Q: What is the target, and where does the antibody meet it? These are the sequences.

Target: MNKAEKDELLRAINTLLDNGKDRTAAPWNYPAKGSRKEIKGTLTPLKTKTDQGQSCRQLNVRLQRAQQSGNWTGWFCKQSDGRWLSRSVSRD

Starting antibody Fv: VH: EVKLQQSGAELARPGTSVKLSCKASGYTFTDYYMQWIKQRPGQGLEWIGAVDPENGYTRFSQKFKGKATLTADKSSSTAYMQLSSLSSEDSAVYFCARVLPYDDDSFDYAFAYWGQGTSVTVSA VL: DIVMTQSQKFMSTSIGDRVSITCKASQNFLVYVAWYQQKPGQSPKLLIYSDDDRYTGVPDRFIGSESGTDFTLTISNMQSEDLADYFCQQTGSEIPAFGAGTKLELK

Structure prediction before any mutation:
């Protein structure tokens, strides 16, 4: 993914983590531009918990562009400035 | 102009503690985490942790939990790091740092502003 | 957590050369990289953030680029003042990770 694609995905992730329900898939797409084909994706919050005093959410991301696909799962924790940053989250 | 002014060099004996300071000016102190970084001579940079001056919440690298204590004083715009149970492994230069200005279009938290560093030497 | 690997600890170069320093991230999902220059006895200076954006006051000869998990700092037309240590850093997550550093030396 190029920088513009990463920035738009992170913007969508931050909005979803603020507003989306656990185990509810949300579509995300990035349109084709020039020679770059469309990205189709699904963003799914999985779990929500408090860790080290922060609200943290586990997110699954599935992306596809042409024949290439990716599947990622990880945690994001809400910072004091309101943005979500990825980090590891301890199990209770 | 953002400025981070650190306290002077420390010479300490093993098993003791030191407290380092980082005075901030040129911005609203409570708007940004204060970051702390360790550098041993001839070695790379290691992130220690950060403190939120607004509420005192801290985050640490796993390696430094129990070694470092981070605090902040709003009234003096000064962040502190205390290093406990000093050993020769703690001999290093310690930096405070702050991220780039927040921007609605950026998700990059690179460290744009650095203090001058405080040398800590632990010797018997 | 993301690990940043700078495989070359030292690089020999000459004034005027094009020099490329590499940093490899342990994963390829939502990694942003910053580059720092550090001279002896000084604090690090931010050169590049968001993979390829030059920080204020950084000369145009410093060029950041990325390809997958490989991140590169290129110095076109190397100058004597560019002899320093260079560190990459992952900056897209709450826990920053630094590479071990690459020292540029005169040949």
């Amino acid at each position: 993914m190029n920088k513009a694609e990463k920035d738009e995905l992170l913007r969508a992730i931050n909005t979803l983590l603020d507003n989306g329900k656990d185990r509810t898939a949300a579509p995300w797409n990035y349109p084709a531009k020039g020679s770059r084909k469309e990205i189709k994706g699904t963003l799914t919050p999985l779990k929500t918990k408090t860790d080290q005093g922060q609200s943290c959410r586990q997110l699954n991301v599935r992306l596809q562009r042409a024949q290439q696909s990716g599947n990622w799962t990880g945690w994001f924790c809400k910072q004091s400035d309101g943005r979500w940053l990825s980090r590891s989250v301890s199990r209770d | 102009e953002v400025k981070l002014q650190q306290s002077g060099a420390e010479l300490a004996r093993p098993g003791t503690s030191v407290k380092l300071s980082c005075k901030a000016s040129g911005y609203t102190f409570t708007d940004y985490y204060m970051q702390w970084i360790k550098q041993r001579p001839g070695q790379g940079l290691e992130w220690i942790g950060a403190v939120d001056p607004e509420n005192g919440y801290t985050r640490f690298s796993q390696k430094f939990k129990g070694k470092a204590t981070l605090t902040a004083d709003k009234s003096s715009s000064t962040a502190y790091m205390q290093l406990s149970s000093l050993s020769s492994e703690d001999s290093a230069v310690y930096f405070c740092a702050r991220v780039l200005p927040y921007d609605d279009d950026s998700f990059d938290y690179a460290f744009a502003y650095w203090g001058q560093g405080t040398s800590v030497t632990v010797s018997a | 957590d993301i690990v940043m690997t700078q495989s070359q600890k030292f690089m020999s170069t000459s004034i005027g050369d094009r020099v490329s320093i590499t940093c490899k991230a342990s994963q390829n999902f939502l990694v942003y990289v910053a580059w720092y220059q550090q001279k002896p006895g000084q604090s690090p200076k931010l050169l590049i953030y968001s993979d390829d954006d030059r920080y204020t006051g950084v000369p145009d000869r410093f060029i950041g680029s990325e390809s997958g998990t490989d991140f590169t700092l290129t110095i076109s037309n190397m100058q004597s003042e560019d002899l320093a240590d260079y560190f990459c850093q992952q900056t897209g997550s709450e826990i920053p990770a630094f590479g071990a550093g690459t020292k540029l030396e005169l040949k």

A: It is an RT0821/Lpp0805 family surface protein from Cupriavidus, or possibly one domain of it. The site joins a helix near the N-terminus, including K3, K6, D7 and L10, to strands and loops bearing W72, R83, L85 and R87. Every effect on binding described here, like every structure, is computed rather than measured. Numbering runs sequentially along each chain, and antibody residues are marked VH or VL.

Q: What does VH R59T/D104L with VL G92L do to the starting design?

A: It is expected to hurt. Originally, VH R59 hydrogen-bonds to target Q52, VH D104 has a backbone hydrogen bond with target R11, and VL G92 grazes target L85 and S86. Leucine might crowd the space left by glycine, but the variant has no reliable placement, so the cause stays open.

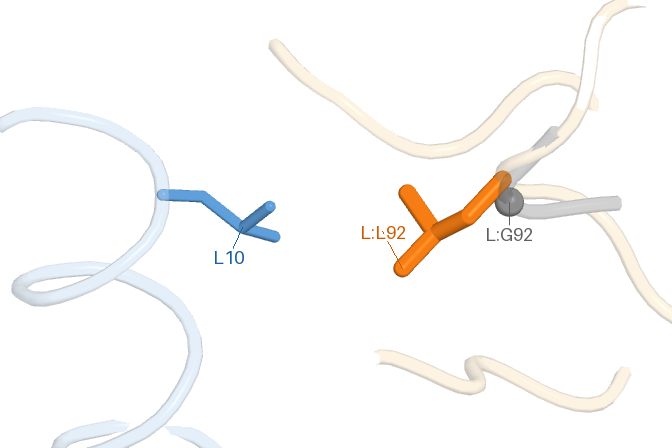
VL G92L near target L10, with the old side chain in gray, the new one in orange and target residues in blue. Each close-up shows one of several predicted models, with close polar atoms joined by dashes; the text counts only contacts that most of the models share.

Q: How about VL F29M/V31D, in CDR-L1?

A: Predicted binding is reduced. VL F29 normally rests against target L9, V61 and W72, while VL V31 shares a backbone hydrogen bond with target K6. The new arrangement is uncertain, though flexible methionine may fit that hydrophobic patch less well than a flat ring.

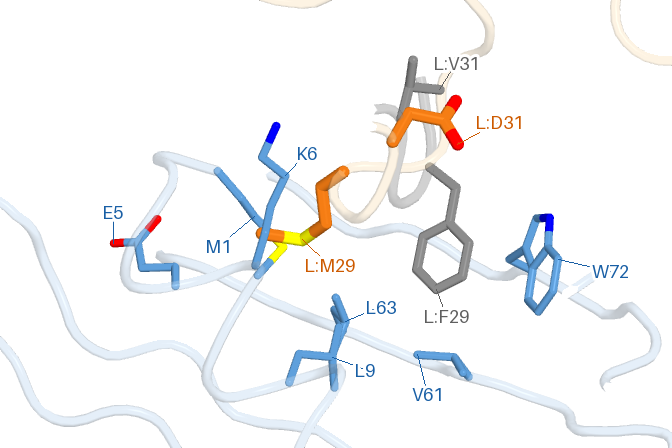
VL F29M/V31D overlaid on the earlier pose, with target K6, L9, V61 and W72.

Q: And VH F107Y with VL I95P?

A: This pair is predicted to be helpful, and the variant becomes the current lead. The tyrosine keeps the old ring's contacts with target L10 and R11 and also reaches N14, a polar neighbor that may suit its hydroxyl. The proline gives up a faint contact with target S86 and R87. Elsewhere, VL L30 gains target W72, while VL E94 loses its bonds to target Q79 and R87. Neither replacement can be credited alone.

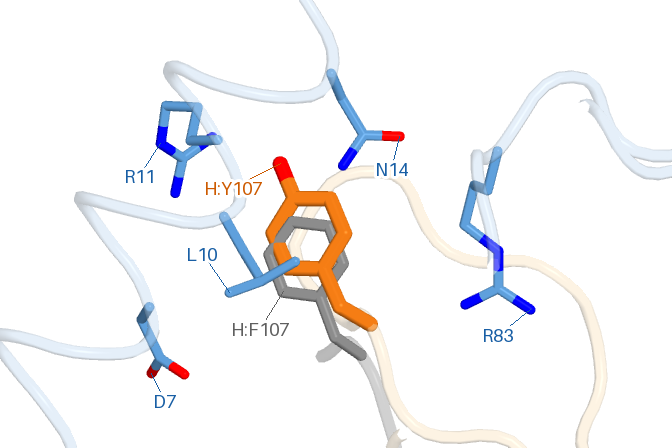
VH F107Y beside target L10, R11 and N14.

Q: What happens with VL V31I/S50N?

A: The variant is far less likely to bind, by the model. In the current lead, VL V31 bonds to target K6 through the backbone, and VL S50 only brushes target K3. Both replacements add bulk, perhaps too much beside the helix, but no dependable structure emerges to show it.

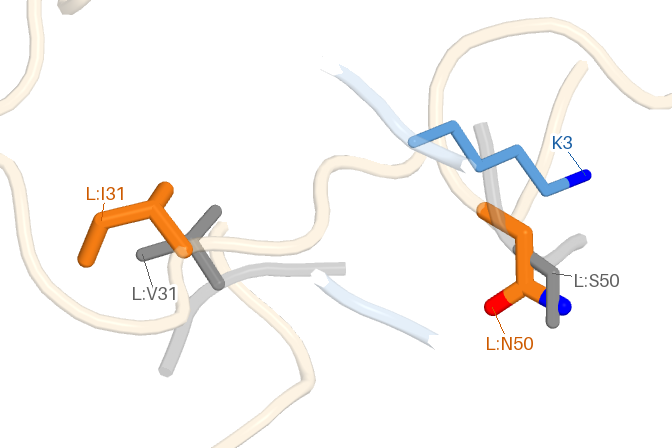
VL V31I/S50N with target K3.

Q: What of VH R59I with VL Y32R/S50A?

A: Together they are predicted to be harmful. VL Y32 lies against target K6 and hydrogen-bonds to D7. Arginine there forms a salt bridge with target D7 and touches L10, but brings positive charge close to K3, which may offset the gain. The VH isoleucine retains contact with target R87, and the VL alanine still hardly reaches target K3. VL L30 also loses target W72 and F76, another possible cost.

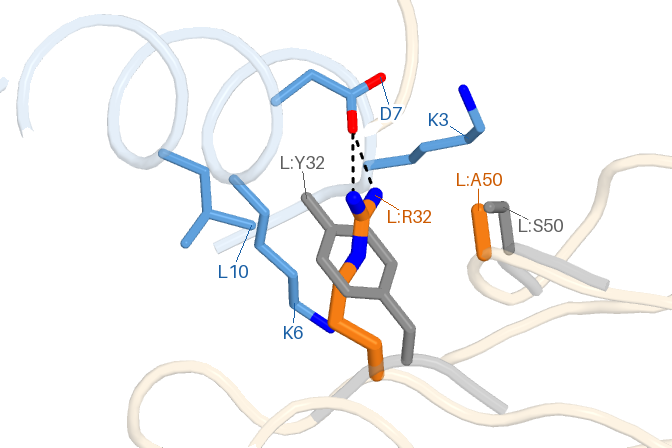
VL Y32R/S50A beside target K3, K6, D7 and L10.

Q: How does VH S106L fare on its own?

A: It reduces predicted binding. Leucine preserves serine's backbone hydrogen bond with target R83 and adds contact with target L10. However, neighboring VH Y107 leaves target L10, R11 and N14 for Q79 and L85. The leucine seems to displace the ring from the helix, so a new hydrophobic contact may cost a more useful one.

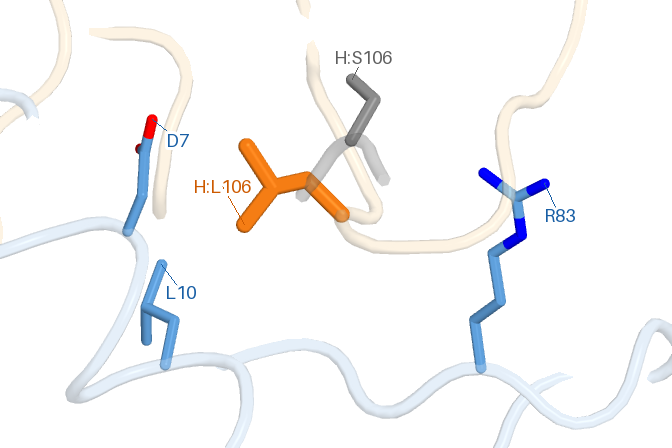
VH S106L with target D7, L10 and R83.

Q: What about VH D31S with VL E94Y?

A: The model makes this variant less likely to bind. The VH serine loses aspartate's backbone hydrogen bond with target S80. The VL tyrosine keeps the backbone pairing with target S86 and adds contact with L85, but removes a negative charge beside R87. These losses may outweigh the gains, which include a salt bridge from VH D104 to target R83.

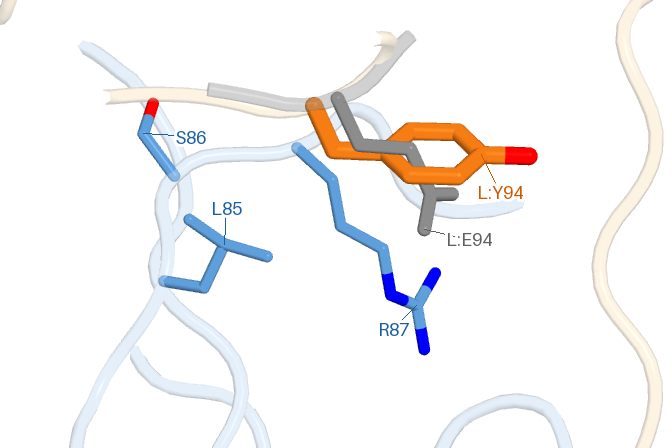
VL E94Y alongside target L85, S86 and R87.

Q: And VL F29M/S93Y?

A: Predicted binding is sharply reduced, and the complex cannot be placed with confidence. The replacements remove the ring lying against target V61 and W72 and put a large ring where serine meets target S86. Both variants containing VL F29M fare poorly, which suggests the phenylalanine matters, although neither isolates it.

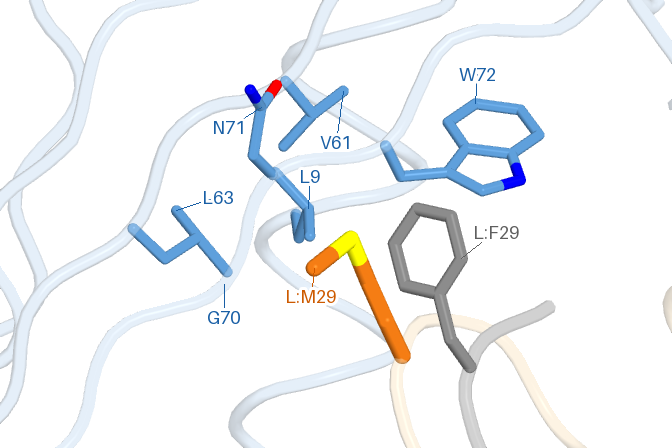
VL F29M among target L9, V61, L63 and W72.

Q: What comes of VH D103S with VL Y32G?

A: This is expected to hurt badly. VH D103 only skims target R83, whereas VL Y32 leans on target K6 and bonds to both the side chain and backbone of D7. Glycine has no side chain to do that work, making it the likelier cause, though the variant's own contacts are unresolved.

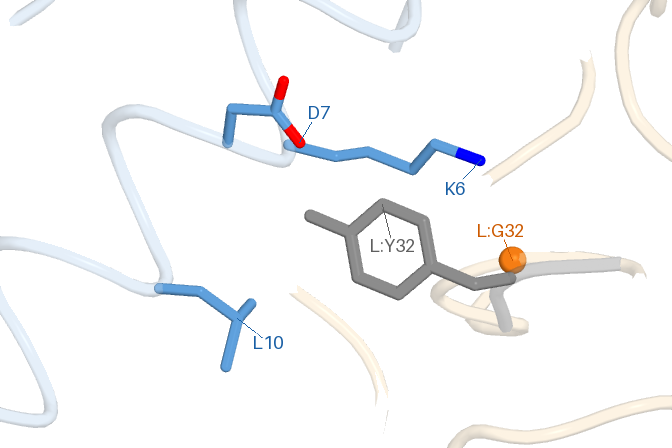
VL Y32G superimposed on the earlier pose, with target K6, D7 and L10.

Q: What does VL L30V do?

A: It is predicted to be very harmful. Leucine nestles against target W72 and F76, while valine, one carbon shorter, only grazes F76 and S86. VH Y107 also loses target R11 and N14, although VL F29 picks up target I13. Hydrophobic character alone seems insufficient here: the side chain apparently needs enough reach to meet the aromatic rings.

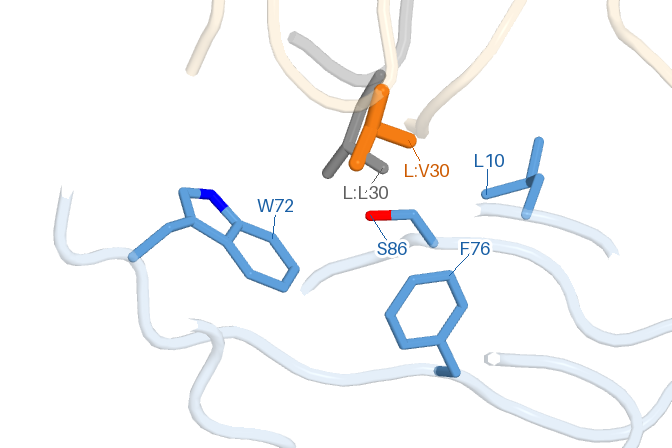
VL L30V with target L10, W72, F76 and S86.

Q: How about VH Y102W?

A: Predicted binding is essentially unchanged, so the current lead keeps tyrosine. Either ring rests against target D81 and R83, and the larger tryptophan finds no additional partner. Extra aromatic surface appears to offer little beside these charged residues.

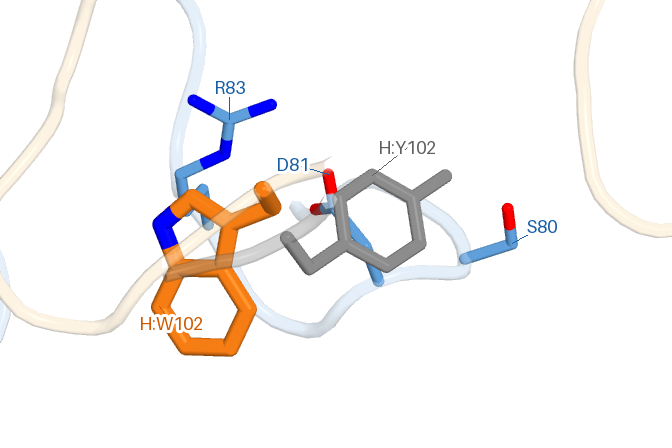
VH Y102W near target S80, D81 and R83.

Q: And VH Y109L with VL G92D?

A: The pair is expected to hurt. VH Y109 spans target Q79, R83 and L85, whereas leucine scarcely reaches L85. The VL aspartate brings a charge near target L10 and L85 without gaining a salt bridge, probably a poor match for those leucines. VH Y107 also shifts off the helix, as it does with VH S106L.

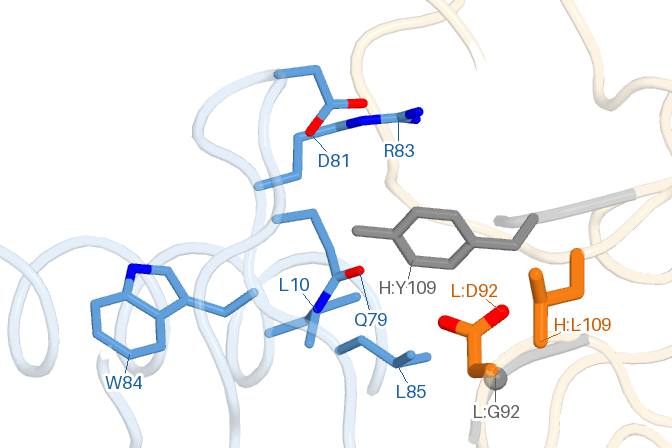
VH Y109L and VL G92D with target L10, Q79, R83 and L85.

Q: What is the effect of VH D103Y/Y107V/Y109D?

A: Binding becomes much less likely, by the model. VH V107 holds target L10 but loses R11 and N14. VH D109 trades the ring's broad contact for a salt bridge with target R83, and VH Y103 has no stable partner where aspartate brushed that arginine. A charge pair apparently cannot make up for removing both interface rings, though the individual costs are unknown.

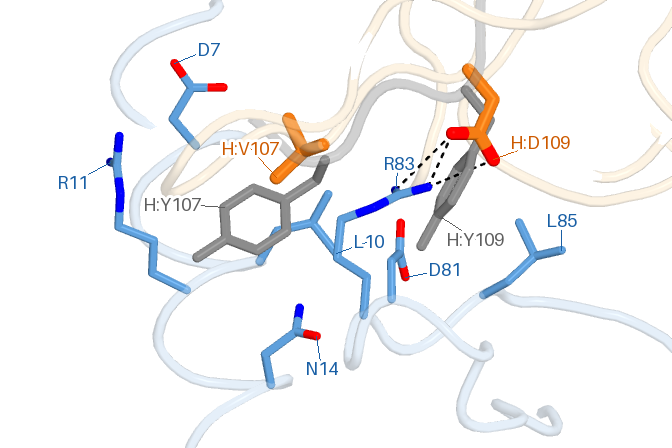
VH Y107V/Y109D with target L10, R11, N14, R83 and L85.

Q: What about VH R59L with VL N28L/D51Y?

A: Predicted binding is greatly reduced. In the current lead, VH R59 lies against target R87 despite their like charges, VL N28 lightly touches target M1 and K6, and VL D51 forms a salt bridge with that lysine. Removing the bridge is a plausible cost, but there is no trustworthy pose to check. All variants replacing VH R59 do worse, yet each also carries other replacements.

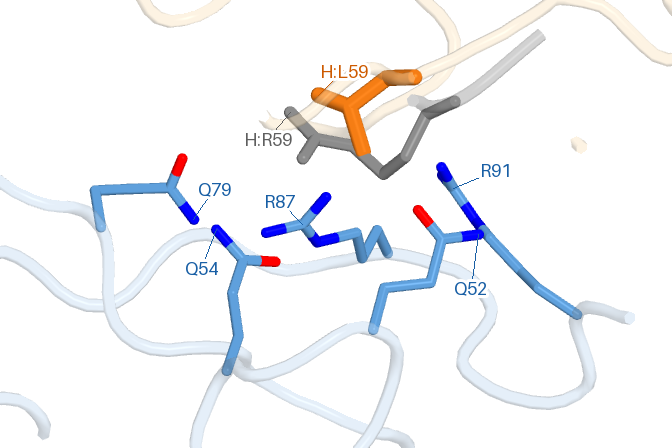
VH R59L near target Q52, Q54, Q79 and R87.

Q: How does VH N55R fare?

A: It is expected to help, and it joins the current lead. Asparagine at this CDR-H2 position has no consistent target contact, while arginine hydrogen-bonds to the backbone of target G53. Its length probably lets it reach a loop that asparagine cannot. VL E66 also gains a hydrogen bond to the backbone of target K3.

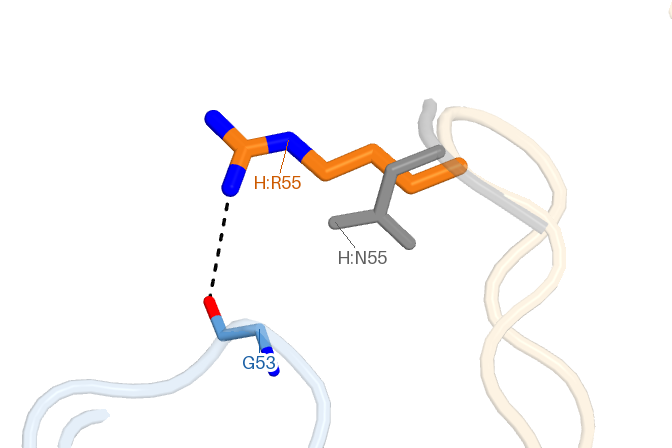
VH N55R with target G53.

Q: And VH Y102S with VL T91S/S93G?

A: Predicted binding is improved, and all three are carried forward. VH S102 still touches target D81 and R83, suggesting that a ring is unnecessary there. VL position 91 has no steady contact before or after, and VL G93 loosens serine's contact with target S86. Backbone hydrogen bonds appear between VH T58 and target Q52 and between VH L100 and target R83, while others, including VH S106's with that arginine, disappear. Smaller side chains may let the loops settle differently, but their contributions cannot be separated.

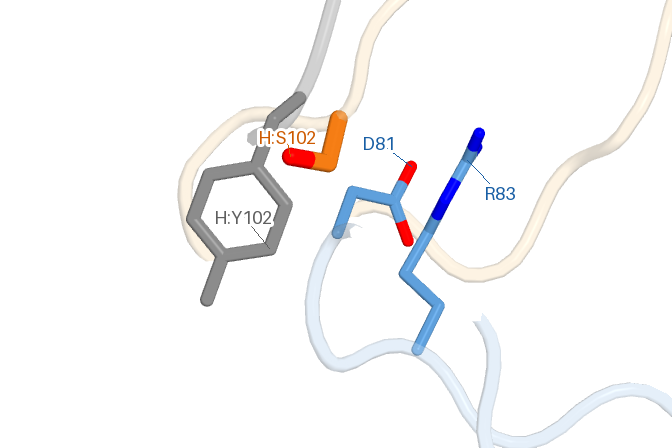
VH Y102S beside target D81 and R83.

Q: Which design comes out best overall?

A: The one carrying VH N55R/Y102S/F107Y and VL T91S/S93G/I95P. Its predicted binding is greatly improved over the start, and its interface is modelled with confidence.

Final design: VH: EVKLQQSGAELARPGTSVKLSCKASGYTFTDYYMQWIKQRPGQGLEWIGAVDPERGYTRFSQKFKGKATLTADKSSSTAYMQLSSLSSEDSAVYFCARVLPSDDDSYDYAFAYWGQGTSVTVSA VL: DIVMTQSQKFMSTSIGDRVSITCKASQNFLVYVAWYQQKPGQSPKLLIYSDDDRYTGVPDRFIGSESGTDFTLTISNMQSEDLADYFCQQSGGEPPAFGAGTKLELK

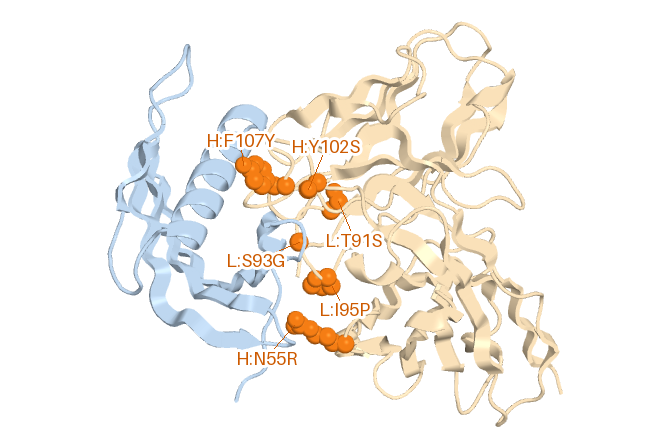
The whole final complex, with the target pale blue, the binder pale orange and side chains that differ from the start as orange spheres.

Q: So what does this target want from a binder?

A: The predictions favor hydrophobic side chains with enough reach in CDR-L1: VL F29 against target L9, V61 and W72, and VL L30 against target L10 and W72. They favor tyrosines where polar and nonpolar surfaces mix, with VH Y107 on target L10, R11 and N14, VH Y109 across target Q79, R83 and L85, and VL Y32 bonding to target D7.

Around that core, the favored design pairs acidic VL D51, D52, D53 and E66 with target K3 and K6, and VH D105 with target R11. It keeps VL E94's backbone pairing with target S86 and uses a long hydrogen-bond donor at VH 55 to reach target G53. VH 102 appears tolerant of different sizes.

The predictions argue most directly against shortening VL L30 or placing a leucine at VH 106, where it may compete with VH Y107. Less directly, from combined replacements, they discourage removing the core aromatic rings, dropping acidic partners of the target's lysines, or adding bulk or charge at VL G92.